Reshaping a minibinder against a GntR-type helix-turn-helix protein

The target was an HTH GntR-type domain-containing protein from Burkholderiales, possibly represented here by a single domain. Its site was a largely helical surface, with a neighbouring strand and loops, that mixed nonpolar and charged side chains.

Target sequence: MPPQPSQLFSIVPGSTDPIYRQLVDQVRRLVAGGQLAPGDALPSVREVALQLAVNPMTVSKAYGLLELEGLLERRRGIGMIVADRPAGRGGASAAGERLALLRPTLERAAREARELELDPDTVLSLFTTILKESP

The starting minibinder had 84 residues: GKIKELYKFMAKDPDEFEDFVFDEFGIENALELLDFADHVYDAFENGEPSKKEIEKLEKRYEKLRKKYGEESFEKLFDYFKKKQ

A model of the two together, with the target as the first chain:
């Protein structure tokens, strides 16, 4: 059974990122981090739309983009399934992929820090604190 | 009209609507159609769309119909009307 949408997704309605992009990025991170493994089913478009109060066609668009890039597969009778990826090497290569997924968020934060004229060491200290805070 | 019917199809069963669109139009064409469907859905979810909004959506619908195949859209309406 697929996990519940609230266990997978967290939508920020006021974000500068459109909802479909938030969904796409979150699926990418969950797969890269191993929380979604090849063969795992994602929740249906209806379930996501209902539980997250989002337009179901936005969810469909996000799933379609992930299918186009090969991360998800559509399986008749089941829904969207995490696709098998080429056999990869663990370790640094996998960590590099996860870091690359985080990079755009950090670049945005850095731009904002420069706009606020914050000292880089102060920003790094703040980020370290944030990483140590419980979710 | 056609726009309101499309909204009703999506609202009743979005998973089946998505499956049909992907099956009938293929993944690359389906993405543009789902973007259009996204706008149709939003137009009705925030109250009834104005006549101007409906006209704009109808013009876009006709362009997509000509671009991706009038027969495929007829199949779509036939399929989902039978499920009502």
């Amino acid at each position: 059974m697929p996990p519940q949408p609230s266990q997978l997704f967290s939508i920020v309605p006021g974000s500068t990122d459109p909802i479909y992009r938030q969904l796409v990025d979150q699926v990418r991170r969950l797969v890269a981090g191993g929380q979604l493994a090849p063969g795992d089913a994602l929740p249906s478009v209806r379930e996501v739309a209902l539980q997250l109060a989002v337009n179901p066609m936005t969810v469909s668009k996000a799933y379609g983009l992930l299918e186009l890039e090969g991360l998800l597969e559509r399986r008749r009778g089941i829904g969207m399934i995490v696709a098998d990826r080429p056999a990869g090497r663990g370790g640094a290569s996998a960590a590099g992929e996860r870091l690359a997924l985080l990079r755009p968020t950090l670049e945005r934060a850095a731009r904002e820090a420069r706009e606020l004229e914050l000292d880089p060491d102060t920003v790094l200290s703040l980020f370290t604190t944030i990483l140590k805070e419980s979710p | 009209g056609k726009i309101k019917e499309l909204y009703k199809f999506m609202a009743k069963d979005p998973d089946e609507f998505e499956d049909f669109v992907f099956d009938e139009f293929g993944i690359e064409n389906a993405l543009e159609l789902l973007d259009f469907a996204d706008h149709v859905y939003d137009a009705f979810e925030n109250g009834e769309p104005s006549k101007k909004e409906i006209e704009k959506l109808e013009k876009r619908y006709e362009k997509l119909r000509k671009k991706y195949g009038e027969e495929s859209f007829e199949k779509l309406f036939d399929y989902f009307k039978k499920k009502q």

Nothing was tested at the bench, and all structures and effects on binding were model predictions. In each round, a script made one or more swaps in the best binder so far, called the reference, and the variant was compared with it.

Round 1 tried F17Q/D42L. Binder Phe17 had packed on target Met57, and Asp42 had hydrogen-bonded to target Asn55. The variant underperformed the starting design in silico by a wide margin, with no reliable docking arrangement. Putting a polar group against methionine and a hydrocarbon against an amide probably mismatched both partners.

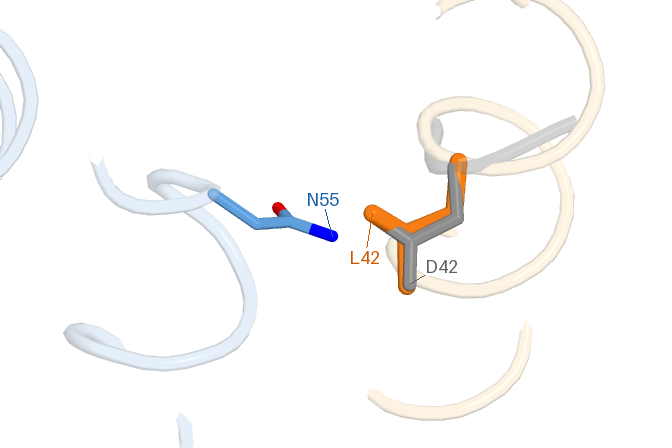
D42L near target Asn55, overlaid on the earlier pose, with the old side chain gray, the new one orange and target residues blue. In every panel, a dashed line is a polar contact in that particular model; the discussion ignores those that don't recur across predictions.

In round 2, M10K/F17W/Y41R replaced the binder's Met10 and Phe17, both against target Met57, and Tyr41, against target Asn55 and Pro56. It fell far below the reference in silico and could not be placed with confidence. Added charges and a larger ring may have suited this mostly nonpolar patch poorly.

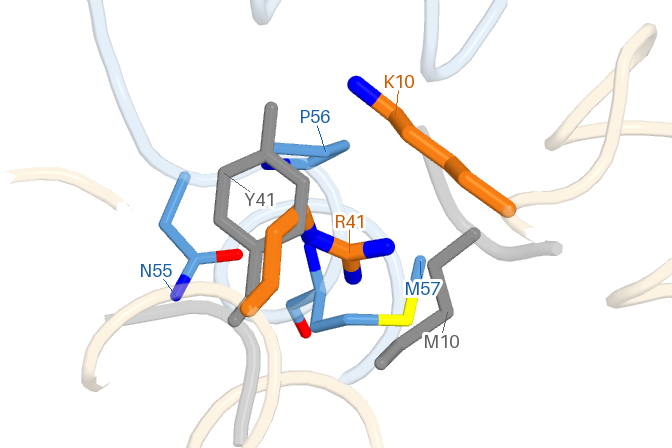
Y41R and M10K overlaid on the earlier pose, with target Asn55, Pro56 and Met57.

Round 3 made the single swap D38E. Binder Asp38 had hydrogen-bonded to target Asn55 and Thr58 and formed a salt bridge with Lys61. The variant greatly outperformed the reference in silico and replaced it. Glu38 kept the backbone hydrogen bond to Asn55, the bond to Thr58 and the salt bridge. It gave up the side-chain bond to Asn55 but now packed against target Met57, Thr58 and Lys61. The extra methylene apparently improved the fit while preserving the charge.

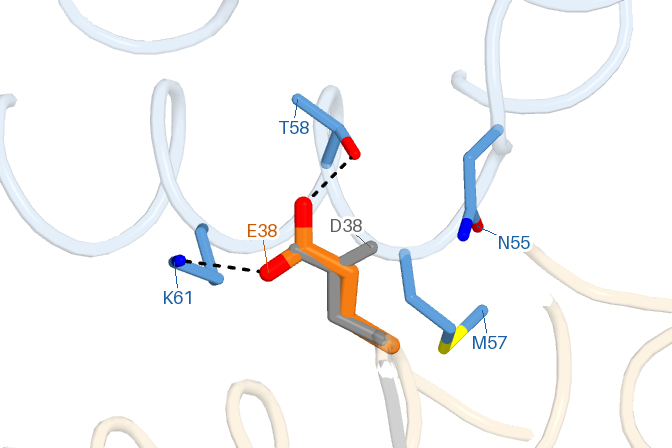
D38E with target Asn55, Met57, Thr58 and Lys61.

M10I/L33I followed in round 4. Binder Met10 had rested on target Met57, whereas Leu33 had no lasting target contact. In silico the variant was level with the reference, which was retained. Ile10 still packed on Met57 and Ile33 stayed out of contact, suggesting that both positions tolerated a similar hydrophobic residue.

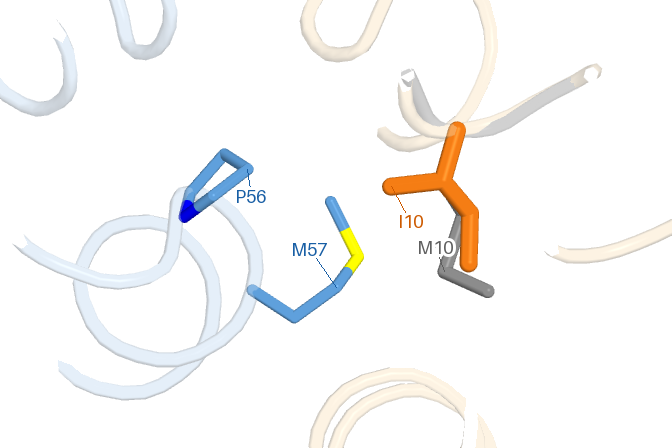
M10I beside target Pro56 and Met57.

Round 5 tested D15M/D23Q. Binder Asp15 had touched target Val45 and hydrogen-bonded to the backbone of Val45 and Arg46, while Asp23 had paired with target Arg74 and Arg76. The variant underperformed severely in silico, and no dependable pose emerged. Methionine could not mimic a carboxylate's bonds to backbone amides, and glutamine could not form salt bridges, so either loss may have mattered.

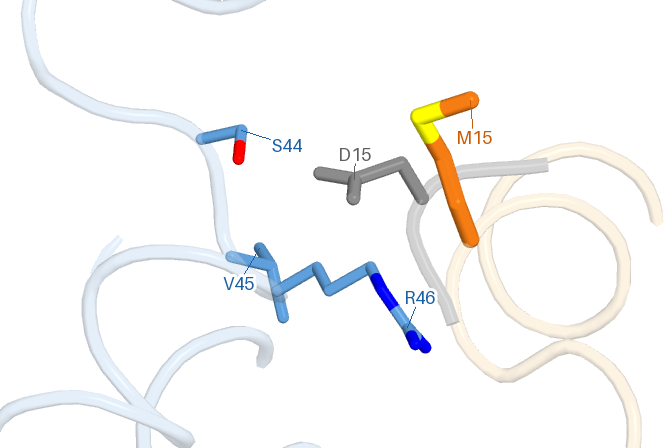
D15M with target Ser44, Val45 and Arg46.

Round 6 combined D13S/P14A/L34S. Binder Asp13 had grazed target Arg46, Pro14 had packed on Arg46 and Pro56, and Leu34 on Ser60 and Lys61. The combination heavily underperformed in silico. Ser13 made no steady contact, Ala14 kept only Pro56, and Ser34 just brushed target Met57 and Ser60. New hydrogen bonds elsewhere apparently failed to offset the thinner packing.

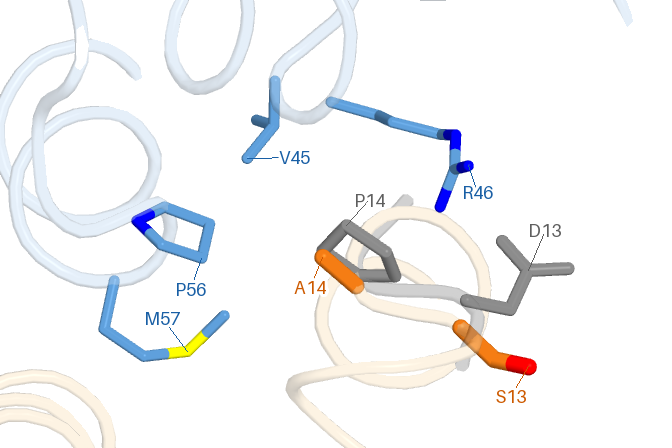
P14A and D13S with target Val45, Arg46, Pro56 and Met57.

Round 7 introduced I27F/D35E/E38T. Binder Ile27 had lain against target Gly64, Glu67 and Leu68, Asp35 had paired with Lys61, and Glu38 had bridged from Asn55 to Lys61. In silico, the variant underperformed by a large margin. Phe27 still touched Glu67 and Leu68, and Glu35 kept the salt bridge, but Thr38 retained only the backbone bond to Asn55. Lost reach and charge at position 38 were plausible causes, although that swap was not isolated.

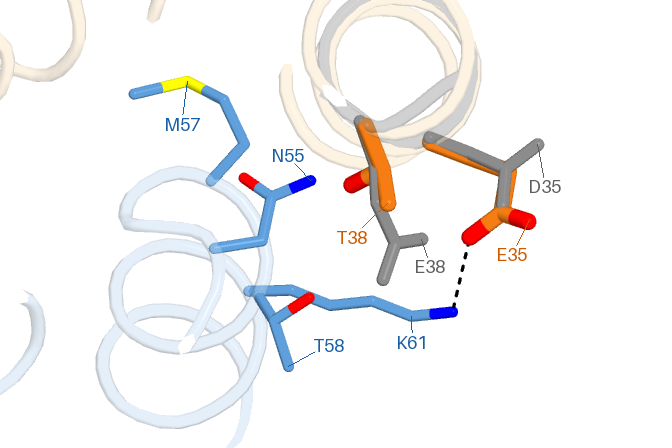
E38T and D35E with target Asn55, Met57, Thr58 and Lys61, the old binder overlaid on the new pose.

In round 8, D15I/E18D/E38D altered binder Asp15, bonded to the target backbone, Glu18, resting on target Ser60, and Glu38, engaged with target Asn55, Met57, Thr58 and Lys61. The variant greatly underperformed in silico and lacked a credible pose. Reversing the round 3 swap probably contributed, but Asp38 had docked in the starting design, so the other swaps were also suspect.

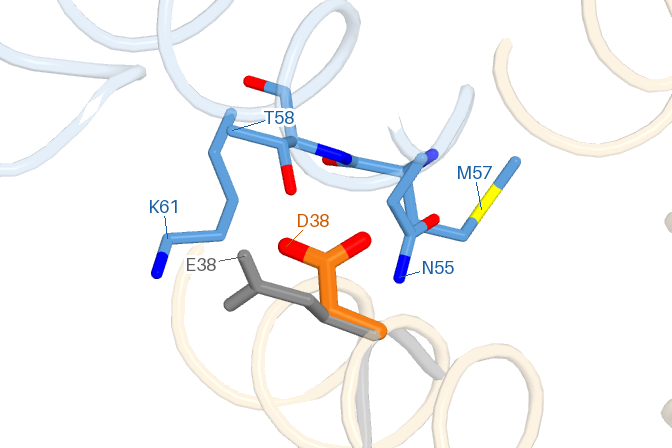
E38D overlaid on the earlier pose, with target Asn55, Met57, Thr58 and Lys61.

Round 9 applied D42N to the binder aspartate that hydrogen-bonded to target Asn55. The variant roughly matched the reference in silico and was not adopted. Asn42 kept the bond, implying that this contact did not need a negative charge.

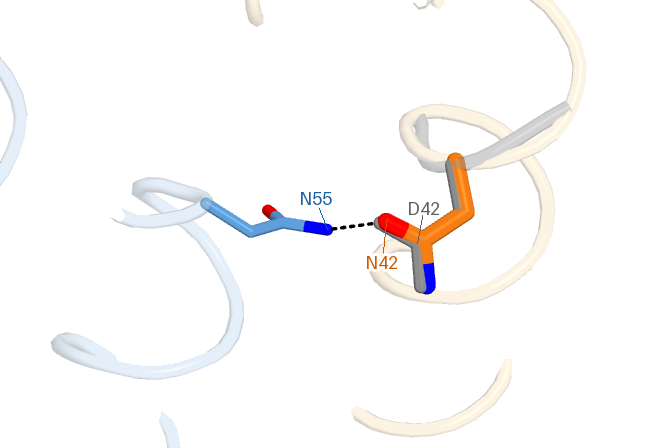
D42N beside target Asn55.

Round 10 paired M10I/I27K. Binder Met10 had touched target Met57, and Ile27 had touched Gly64, Glu67 and Leu68. The pair outperformed the reference in silico and was carried forward. Ile10 stayed on Met57, and Lys27 packed on Leu68 alone. Elsewhere, binder Pro14 reached target Val45, Glu18 hydrogen-bonded to Ser60, and Asp35 packed on Lys61. Round 4 hinted that M10I contributed little by itself. Lysine may have suited the nearby acidic Glu67 of the target, but no salt bridge appeared.

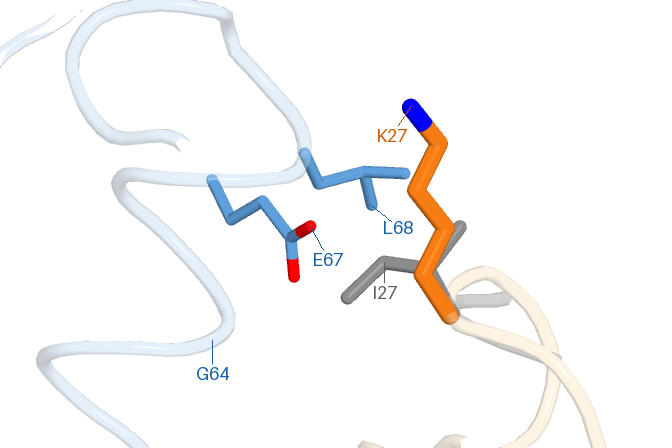
I27K with target Gly64, Glu67 and Leu68.

Round 11 brought D15W/L34D/Y41S. Binder Asp15 had engaged target Ser44, Val45 and Arg46, Leu34 had covered Ser60 and Lys61, and Tyr41 had covered Asn55 and Pro56. Severe underperformance followed in silico, with the binder's placement uncertain. The swaps removed a hydrogen-bonding carboxylate and substantial packing surface together, so the cause could not be narrowed down.

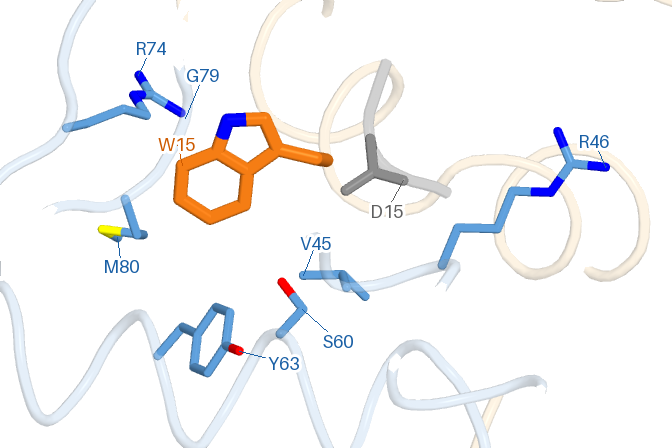
D15W with target Val45, Arg46, Ser60, Tyr63, Arg74, Gly79 and Met80.

Round 12 examined A11Y/A37M/E38S. Binder Ala11 had skimmed target Arg46, Ala37 had packed on Met57, and Glu38 had held Asn55, Met57, Thr58 and Lys61. This variant underperformed greatly in silico. Tyr11 found no stable partner, and Met37 remained on Met57. Ser38 kept Asn55 and Met57 but lost Thr58 and Lys61, again suggesting that a short, neutral residue served poorly here.

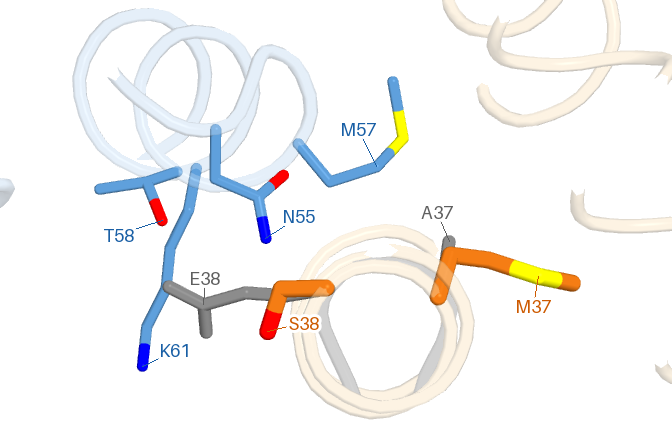
E38S and A37M with target Asn55, Met57, Thr58 and Lys61.

In round 13 the swaps were D19E/Y41M. Binder Asp19 had formed a salt bridge with target Arg74, and Tyr41 had packed on Asn55 and Pro56. The variant underperformed in silico. Glu19 rested on Arg74 but moved its salt bridge to target Arg76, while Met41 kept the tyrosine's partners. Either the redirected charge or the missing ring could have been responsible.

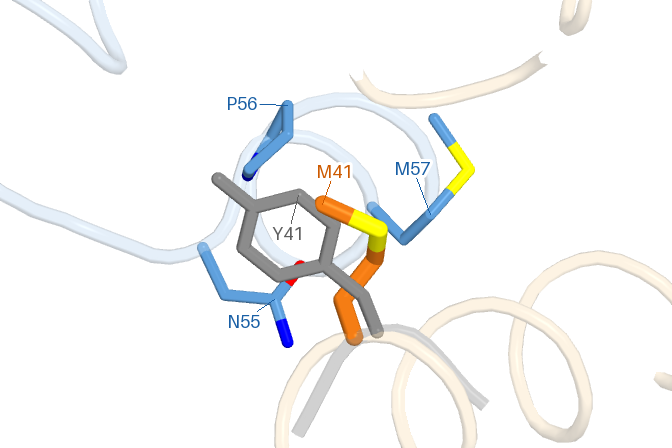
Y41M with target Asn55, Pro56 and Met57.

Round 14 tried K12Q/E18A/A30Q. The backbone of binder Lys12 had bonded to target Arg46, Glu18 had packed on and bonded to Ser60, and Ala30 had lacked a steady contact. In silico the variant outperformed the reference and took its place. Gln12 preserved the backbone bond, Ala18 only grazed target Ser60 and Arg74, and Gln30 hydrogen-bonded to target Glu67 and Arg74. An amide can both donate and accept hydrogen bonds, which suited that oppositely charged pair. This may have outweighed the loss of binder Asp23's bridge to Arg74 and Phe22's contact with target Gly64, though no swap was tested alone.

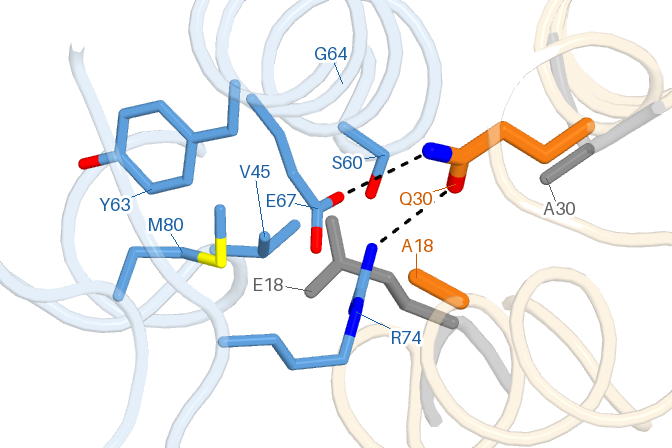
E18A and A30Q with target Val45, Ser60, Tyr63, Gly64, Glu67, Arg74 and Met80.

Round 15 made Q12F/D13N/D15A. Binder Gln12 had bonded through its backbone to target Arg46, Asp13 had brushed that arginine, and Asp15 had engaged Ser44, Val45 and Arg46. The result underperformed the reference in silico. Phe12 and Asn13 kept their predecessors' contacts, but Ala15 lost its own, and binder Pro14 slipped off Val45 and Arg46. The missing carboxylate was the likeliest explanation.

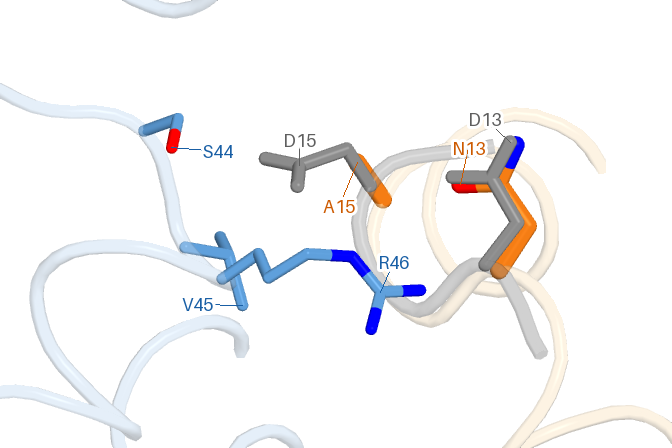
D15A and D13N with target Ser44, Val45 and Arg46.

Round 16 tested Y79H at a binder position in helix 5 with no steady target contact. Performance in silico was essentially unchanged, and the reference stood. His79 likewise stayed clear of the interface.

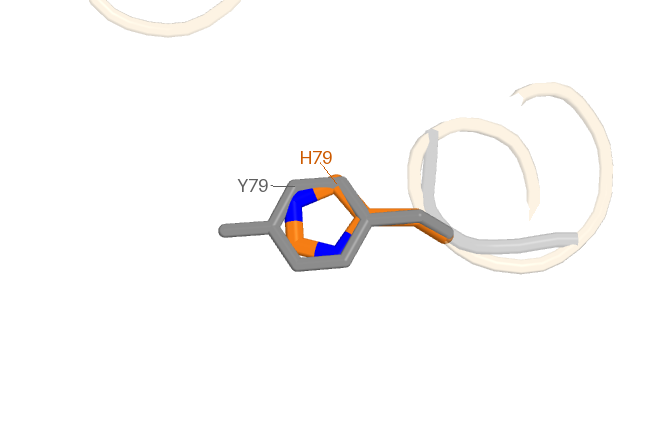
Y79H, with no target residue close enough to be drawn.

The best design overall came from round 14. It carried M10I/K12Q/E18A/I27K/A30Q/D38E and far outperformed the start in silico, with a confidently predicted interface.

Final sequence: GKIKELYKFIAQDPDEFADFVFDEFGKENQLELLDFAEHVYDAFENGEPSKKEIEKLEKRYEKLRKKYGEESFEKLFDYFKKKQ

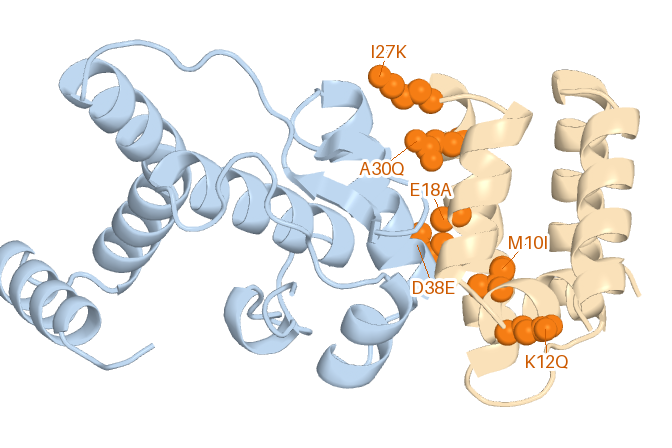
The final complex, with the target pale blue, the binder pale orange and side chains that differ from the start as orange spheres.

For this target, the predictions favored glutamate at binder position 38, long enough to pack on target Met57 and Thr58 while pairing with Lys61. This was the only gain traced to a single swap. They also favored Asp15 against the backbone of target Val45 and Arg46, since every variant that replaced it fared worse, albeit alongside other swaps.

Around these anchors, the preferred binder placed Ile10, Phe17 and Ala37 on target Met57, Pro14 and Tyr41 on Pro56, and Leu31 and Leu34 along the helix from Ser60 to Leu65. Its Asp19, Asp23 and Asp35 met target Arg74, Arg76 and Lys61, respectively. Lys27 and Gln30 belonged to improved variants near target Leu68 and Glu67, and position 42 accepted either aspartate or asparagine. The predictions argued against shortening Glu38, removing the carboxylate at position 15, or trading the binder's nonpolar packing residues for small polar or charged ones.